A phenylalanine on a strand, followed directly by a proline and a lysine in a loop, is the landmark of this site on the 2'-5' RNA ligase family protein from Yeosuana aromativorans. The binder is a 66-residue minibinder. All structures here are generated by a model, and every effect on binding is predicted from them rather than measured.

Target sequence: MNMSIIKTYNIRIVPTNSTYDDIFGFKKQFITKYGNHPLSNSNPHITLAQFDMDYQYHDKLINFFTQLAYNKTFNLSIEGFKVFPKLLFLDVPVTKEINLIHEQLKTIWVRDLHFKSSLLKISKTPHITISKTFDKATLEASFDFFSKMGYANTFEVNHLILTSREPSKTWDWEQKIILTS

Starting binder: MDREERLERRLEEAMSSTDLSERERLREIYAIMREMGVSDDQLDVFADVYDLSAEQVEILREVARE

The two are predicted to dock like this:
């Protein structure tokens, strides 16, 4: 009898070149000025989708998800800092390329893997988290500080990262999916 | 207690409620979300902040279409 092992998977975009360093720097500035808060130590990324899945389907998942490599490289814009209740983040306007990848993920999930559509968490509003915080004063002060920078940038998306973890553990496995130039 | 603090308490209470079915709970959570000024196109960010599951997000989207 095989034991069921459920893992959490996340497919994401990681900013490239100096954009990654810029955002990593903003996250370190947040920690220096305001201390550690939830997600303040996470690496810069844009989640495309997240799901839980039995590890028995791991190789099948990879076989289908690597077909996302047929997508061409594209550009994304970062359009300043924003706040949401308990969250400071960088706004990333959705593009037709992200929408297409979302539809491809849904098709693979339902048609090829035969899973329920309700179990695939699509992140339809692209963003890069700087930090989550439950302290209202910290959220307000950090937004006042960061928004004055007027940060905007554009970067090329040339790969996707598929990553997994055991529940409540760190992300300890990843697969790079290199897009078509 | 200001309005934002009251809304946060109502949200925490709704998320922990055992009196309601999951759909009834998420309908109340959606109503609170709207009172907080969160628009439907920010649902993904809201779900990340409050650690909602994919199934819960789907129910919220269904509620939003009502």
């Amino acid at each position: 009898m095989n034991m069921s092992i459920i893992k959490t998977y996340n497919i994401r975009i990681v900013p490239t070149n100096s954009t990654y360093d810029d955002i990593f720097g903003f996250k370190k500035q947040f920690i220096t000025k305001y201390g550690n808060h939830p997600l303040s130590n996470s690496n810069p990324h844009i989640t495309l989708a997240q799901f839980d899945m039995d590890y028995q389907y791991h190789d099948k998942l990879i076989n289908f998800f690597t077909q996302l490599a047929y997508n061409k490289t594209f550009n994304l814009s970062i359009e300043g800092f924003k706040v949401f209740p308990k969250l400071l983040f960088l706004d990333v306007p959705v593009t037709k390329e992200i929408n297409l990848i979302h539809e491809q993920l849904k098709t693979i999930w339902v048609r090829d893997l035969h899973f329920k559509s309700s179990l695939l968490k699509i992140s339809k509003t692209p963003h890069i988290t700087i930090s989550k915080t439950f302290d209202k004063a910290t959220l307000e002060a950090s937004f006042d500080f960061f928004s004055k920078m007027g940060y905007a940038n554009t970067f090329e998306v040339n790969h996707l990262i598929l990553t997994s973890r055991e529940p409540s553990k760190t992300w300890d496995w990843e697969q790079k999916i290199i897009l078509t130039s | 207690m200001d309005r934002e603090e009251r809304l946060e308490r109502r949200l925490e209470e709704a998320m922990s409620s055992t009196d309601l079915s999951e759909r009834e709970r998420l309908r109340e959570i959606y109503a609170i979300m709207r009172e907080m000024g969160v628009s439907d196109d920010q649902l993904d960010v809201f779900a990340d902040v409050y650690d909602l599951s994919a199934e819960q997000v789907e129910i919220l989207r269904e509620v939003a279409r009502e």

Each mutant is made from the baseline, the best design so far, and compared with it. Swaps always refer to the binder. The first baseline is the starting design, which the model cannot place on the target with confidence.

## Mutant 1

Problem: What does V57T, in helix 4, do to predicted binding?

Solution: It stays about the same. Threonine keeps valine's branched shape and adds a hydroxyl, but neither design docks reliably, so there are no contacts to compare. The baseline stands.

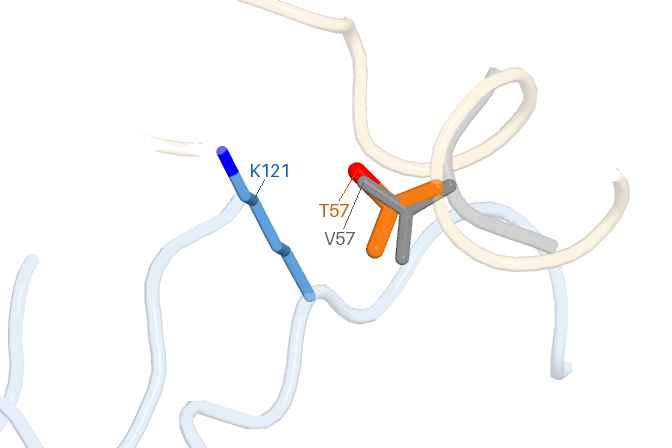
V57T near target K121, with the old side chain in gray, the new one in orange and target residues in blue. These views use one predicted model apiece and draw its polar contacts as dashes; the text follows the consensus of the predictions, so the two can differ.

## Mutant 2

Problem: How does E58F, one position along helix 4, fare?

Solution: Predicted binding is far stronger. The binder now settles into a definite position, with F58 resting against target S118. Trading a charge for an aromatic ring may give the helix a surface it can bury, although this contact alone hardly explains so large a gain. E58F enters the baseline.

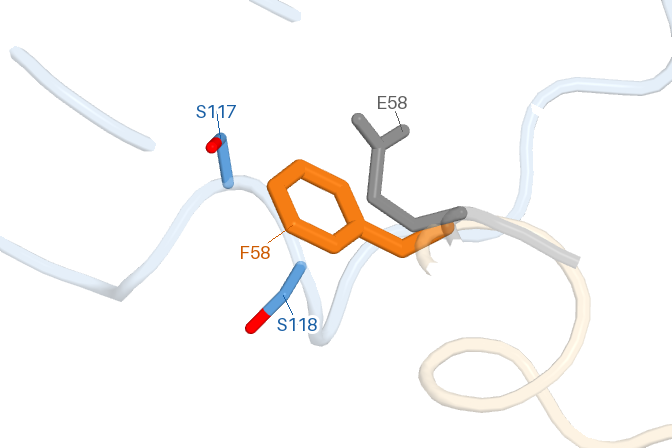
E58F with target S117 and S118.

## Mutant 3

Problem: Does V45M, in helix 3, help or hurt?

Solution: The predicted effect is positive. V45 lies against target F84, T125 and H127. The longer, flexible methionine keeps these partners and also reaches F89, probably filling this largely aromatic patch more completely. The gain comes despite lost hydrogen bonds from binder D48 to target H127 and from binder R61 to the backbone of target I122. V45M is carried forward.

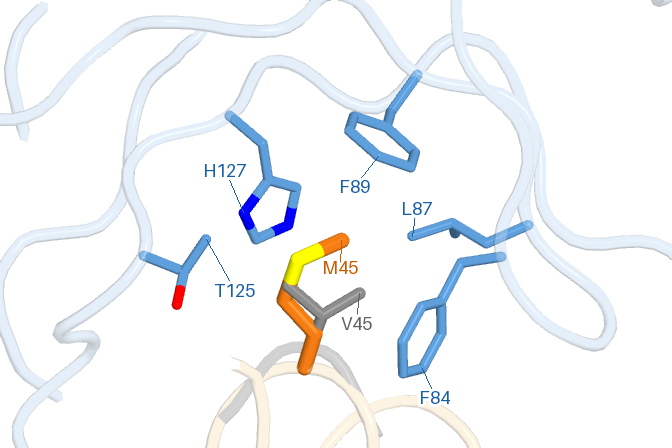
V45M with target F84, L87, F89, T125 and H127.

## Mutant 4

Problem: What follows from D41N/A54N, in a loop and helix 4 respectively?

Solution: This mutant is a poorer predicted binder. Residue 41 keeps its backbone hydrogen bond to target T125. N54 touches target L119 and K121, as alanine does, and adds hydrogen bonds to the target backbone at Q50 and L119. However, binder D44 loses its hydrogen bond and packing with T125, and binder L52 loses its backbone bond to K121. The new bonds may come at the expense of the wider fit, though neither swap can be singled out. Both are dropped.

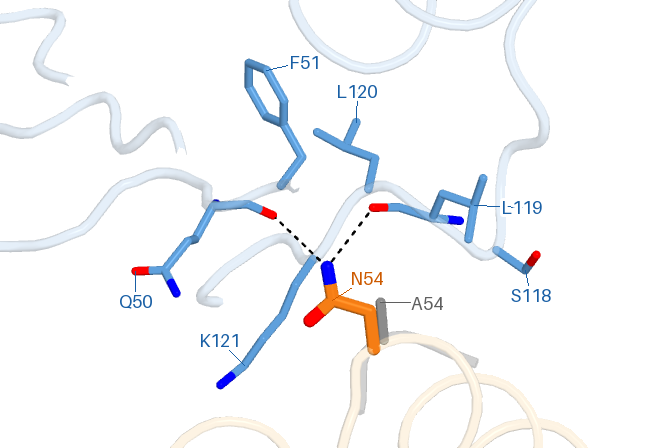
A54N with target Q50, F51, S118, L119, L120 and K121.

## Mutant 5

Problem: Is D2F/V49L, altering the N-terminal loop and helix 3, more or less likely to bind?

Solution: It is much less likely to bind, by the model. D2 forms a salt bridge with target K136, whereas F2 finds no lasting partner. L49 retains valine's contacts with target F84 and K86 and its backbone bond to K132, but leaves L87 and leans on P85 and K132. Binder M36 loses P85, while E8 gains contact with K86. The missing charge pair, the altered packing or both could be responsible. The baseline is unchanged.

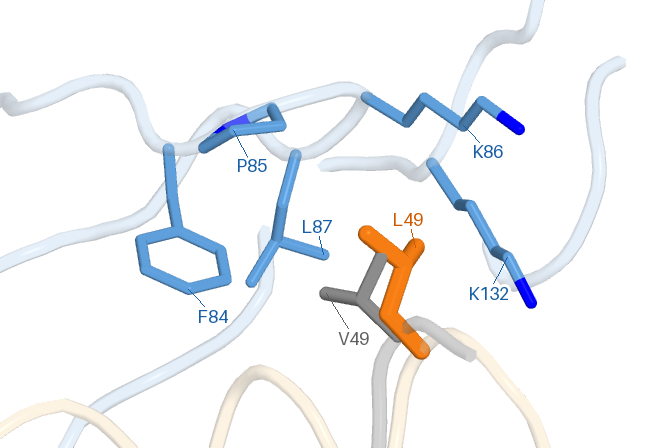
V49L with target F84, P85, K86, L87 and K132.

## Mutant 6

Problem: What happens with Y50F/V57T, in helices 3 and 4?

Solution: Predicted binding is stronger. Y50 packs against target P85, and F50 covers K86 as well, although binder M36 loses P85. Without its hydroxyl, the ring may sit more comfortably on the proline and the hydrocarbon part of the lysine. Residue 57 only grazes target K121 either way. The contacts point toward Y50F, but the earlier V57T result came from a design without a reliable placement and cannot settle the credit. Both swaps are kept.

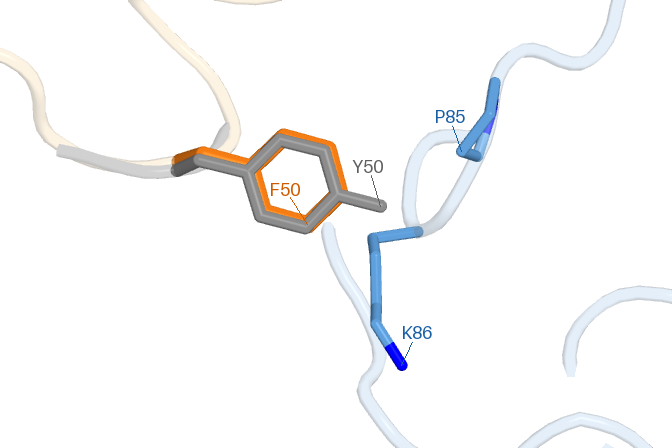
Y50F with target P85 and K86.

## Mutant 7

Problem: How does the model respond to Q42T/R61E, in the loop before helix 3 and in helix 4?

Solution: The mutant is a better predicted binder. R61 hydrogen-bonds to the backbone of target I122 but holds a positive charge close to target K124. E61 gives up that bond and replaces the repulsion with a salt bridge. Residue 42 touches target F84 before and after. Charge matching is a plausible explanation, though Q42T may contribute too. The pair joins the baseline.

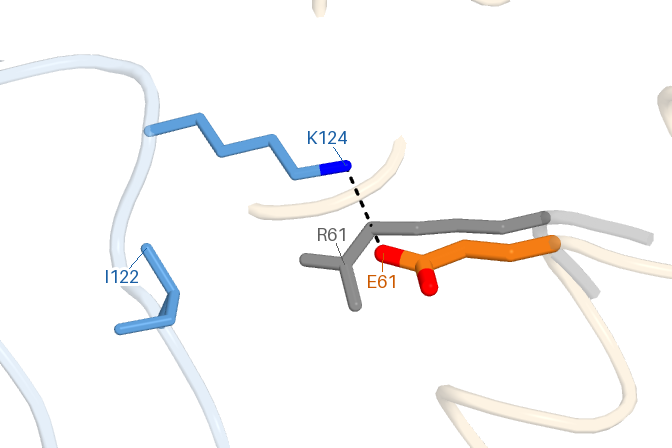
R61E with target I122 and K124.

## Mutant 8

Problem: What is the effect of E4Q/V49F, in helices 1 and 3?

Solution: The predicted effect is strongly negative. E4 packs and forms a salt bridge with target K136, while neutral Q4 merely brushes P85. Binder D2 picks up a bridge to K136 instead. F49 keeps target L87 and the backbone bond to K132 but loses F84. As in mutant 5, a larger residue 49 accompanies the removal of an acid near K136, so the two possible causes remain entangled. Neither swap is kept.

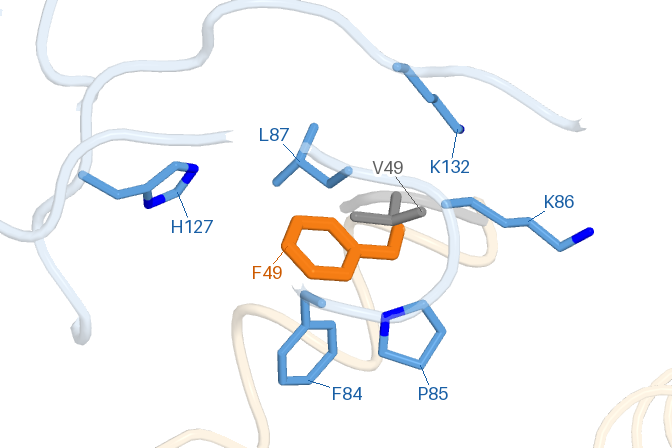
V49F with target F84, P85, K86, L87, H127 and K132.

## Mutant 9

Problem: Where does T57K/E61R, both in helix 4, leave predicted binding?

Solution: It becomes far weaker. Where T57 only skims target K121, K57 packs against it and hydrogen-bonds to the backbone of I122. Meanwhile, R61 exchanges the salt bridge with target K124 for a like-charge encounter. Added positive charge beside this lysine-bearing loop probably costs more than the new contacts return. The baseline holds.

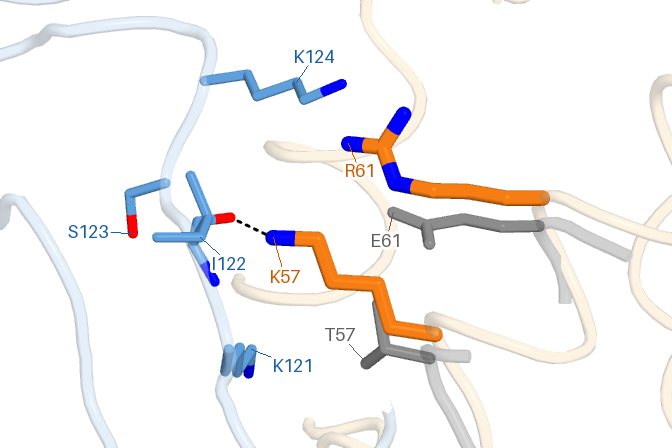
T57K/E61R with target K121, I122, S123 and K124.

## Mutant 10

Problem: What about D44E/T57K, in helices 3 and 4?

Solution: By the model, this mutant is far less likely to bind. D44 packs against target K124 and T125, hydrogen-bonds to the backbone of both, and bonds to the T125 side chain. Glutamate has the same charge but retains only the packing on K124, perhaps because its extra carbon misplaces the carboxylate. K57 again reaches the backbone of target I122, and its charge may share the blame. Both swaps are discarded.

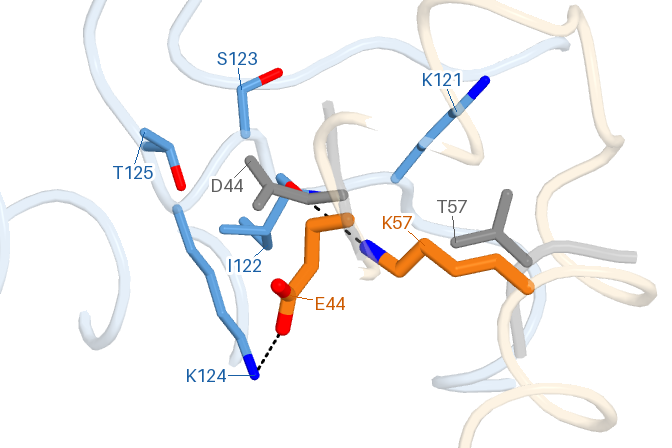
D44E/T57K with target K121, I122, S123, K124 and T125.

## Mutant 11

Problem: How does A47Q/A54Q, also in helices 3 and 4, compare?

Solution: It is a much poorer predicted binder. A47 lightly touches target K121, but Q47 has no persistent contact. Q54 adds K121 to alanine's contact with target L119. Elsewhere, binder F50 loses target P85 and K86, and E55 loses L119, while M36 regains P85. These scattered changes suggest that one or both larger side chains shift the binder. The alanines stay.

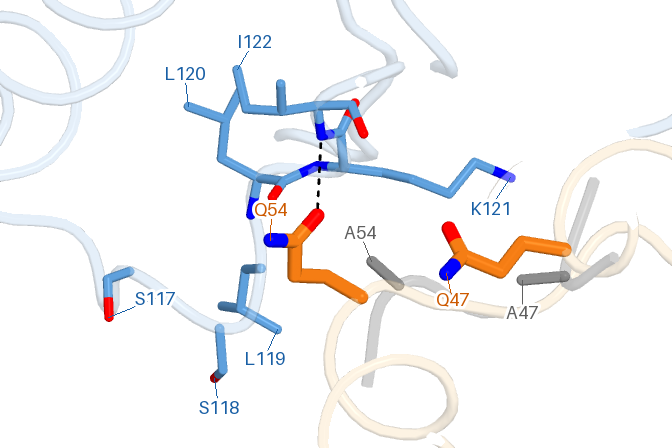
A47Q/A54Q with target S117, S118, L119, L120, K121 and I122.

## Mutant 12

Problem: What does A54W do on its own in helix 4?

Solution: Predicted binding is far weaker. Tryptophan leaves target L119 for Q50, D52 and K121, hydrogen-bonding to the Q50 backbone. Binder D2 gains a salt bridge to target K136, but E55 loses L119, D44 loses its packing on T125, and L52 loses its backbone bond to K121. Together with the asparagine and glutamine mutants, this suggests that position 54 needs to be small for its neighbors to seat well. A54 remains.

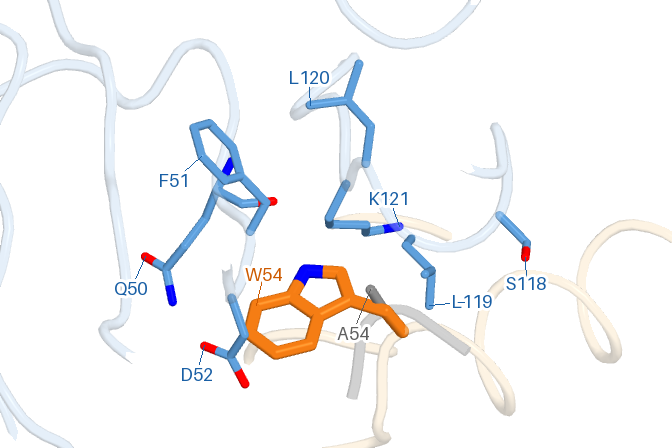
A54W with target Q50, F51, D52, S118, L119, L120 and K121.

## Mutant 13

Problem: Does L52W, in the loop between helices 3 and 4, change the picture?

Solution: The predicted effect is large and negative. Both residues bond to target K121 through the backbone alone. Binder D44 loses packing on target T125 and F50 loses P85, while V49 gains K86 and A54 gains K121. The direct contact does not explain the drop; the bulky ring may disturb the binder's own packing. The swap is rejected.

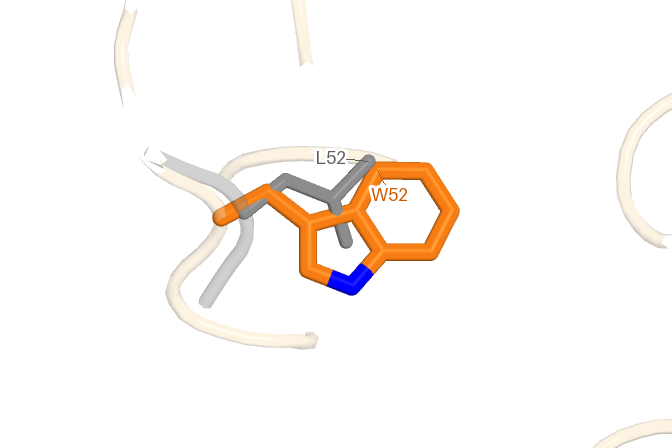
L52W, with no target residue near enough to be drawn.

## Mutant 14

Problem: What comes of F46L, in helix 3?

Solution: The mutant is less likely to bind, by the model. Leucine still touches target F84, but binder F50 loses P85 and K86, which are contacted instead by binder M33 and V49, respectively. The F46 ring may help position F50, a turn further along the helix. F46 is retained.

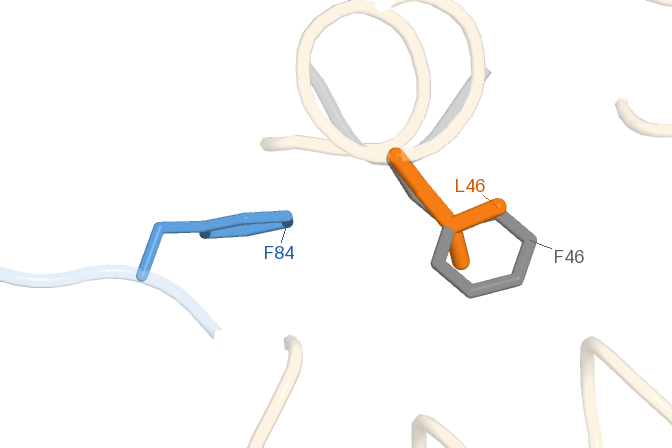
F46L with target F84.

## Mutant 15

Problem: How does M45H, also in helix 3, perform?

Solution: It is a far poorer predicted binder. Histidine keeps methionine's contacts with target F84, F89, T125 and H127, and adds a hydrogen bond to H127. Small gains appear at binder D44, V49 and A54, while E4 loses packing on target K136 and F50 loses P85. Burying a rigid, polar ring among these aromatics probably costs more than the bond repays. M45 stays.

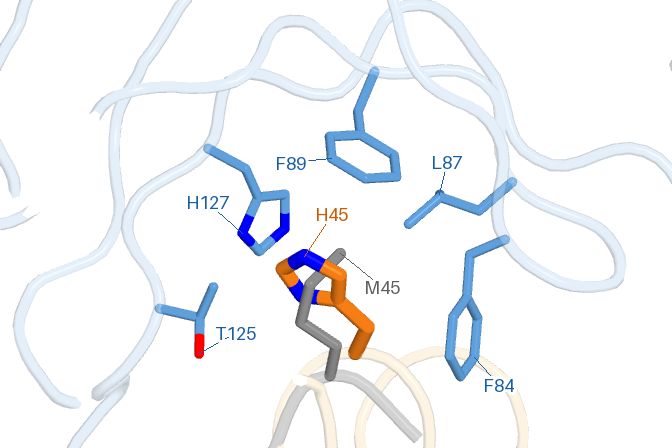
M45H with target F84, L87, F89, T125 and H127.

## What this target favors

The best design is mutant 7, which carries Q42T/V45M/Y50F/V57T/E58F/R61E. Its predicted binding is far stronger than the starting design's, and its interface is modeled with confidence.

Final binder: MDREERLERRLEEAMSSTDLSERERLREIYAIMREMGVSDDTLDMFADVFDLSAEQTFILEEVARE

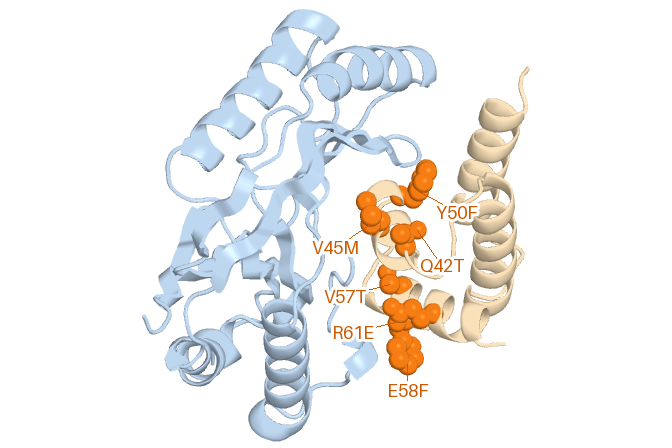
The final complex, with the target in pale blue, the binder in pale orange and side chains that differ from the start as orange spheres.

The predictions favor a nonpolar center on helix 3. Binder M45 reaches into target F84, F89, T125 and H127, while F46 and V49 pack against F84, supported by V38 and T42. F50 covers target P85 and K86. On helix 4, the model prefers aromatic F58 against target S118 and a small A54 against L119.

Around this center, the predictions favor acids facing the target's lysines: binder E4 with K136, E8 with K86, D51 with K132 and E61 with K124. The short D44 side chain suits the target backbone at K124 and T125, and the binder's backbone at V49 and L52 bonds to K132 and K121, respectively.

Single swaps argue against histidine at 45, leucine at 46 and tryptophan at 52 or 54. Paired swaps, less conclusively, argue against enlarging 44 or 49, removing acids near target K136 and placing positive charge at 57 or 61. Above all, the predictions favor preserving the overall fit over adding a hydrogen bond that disturbs it.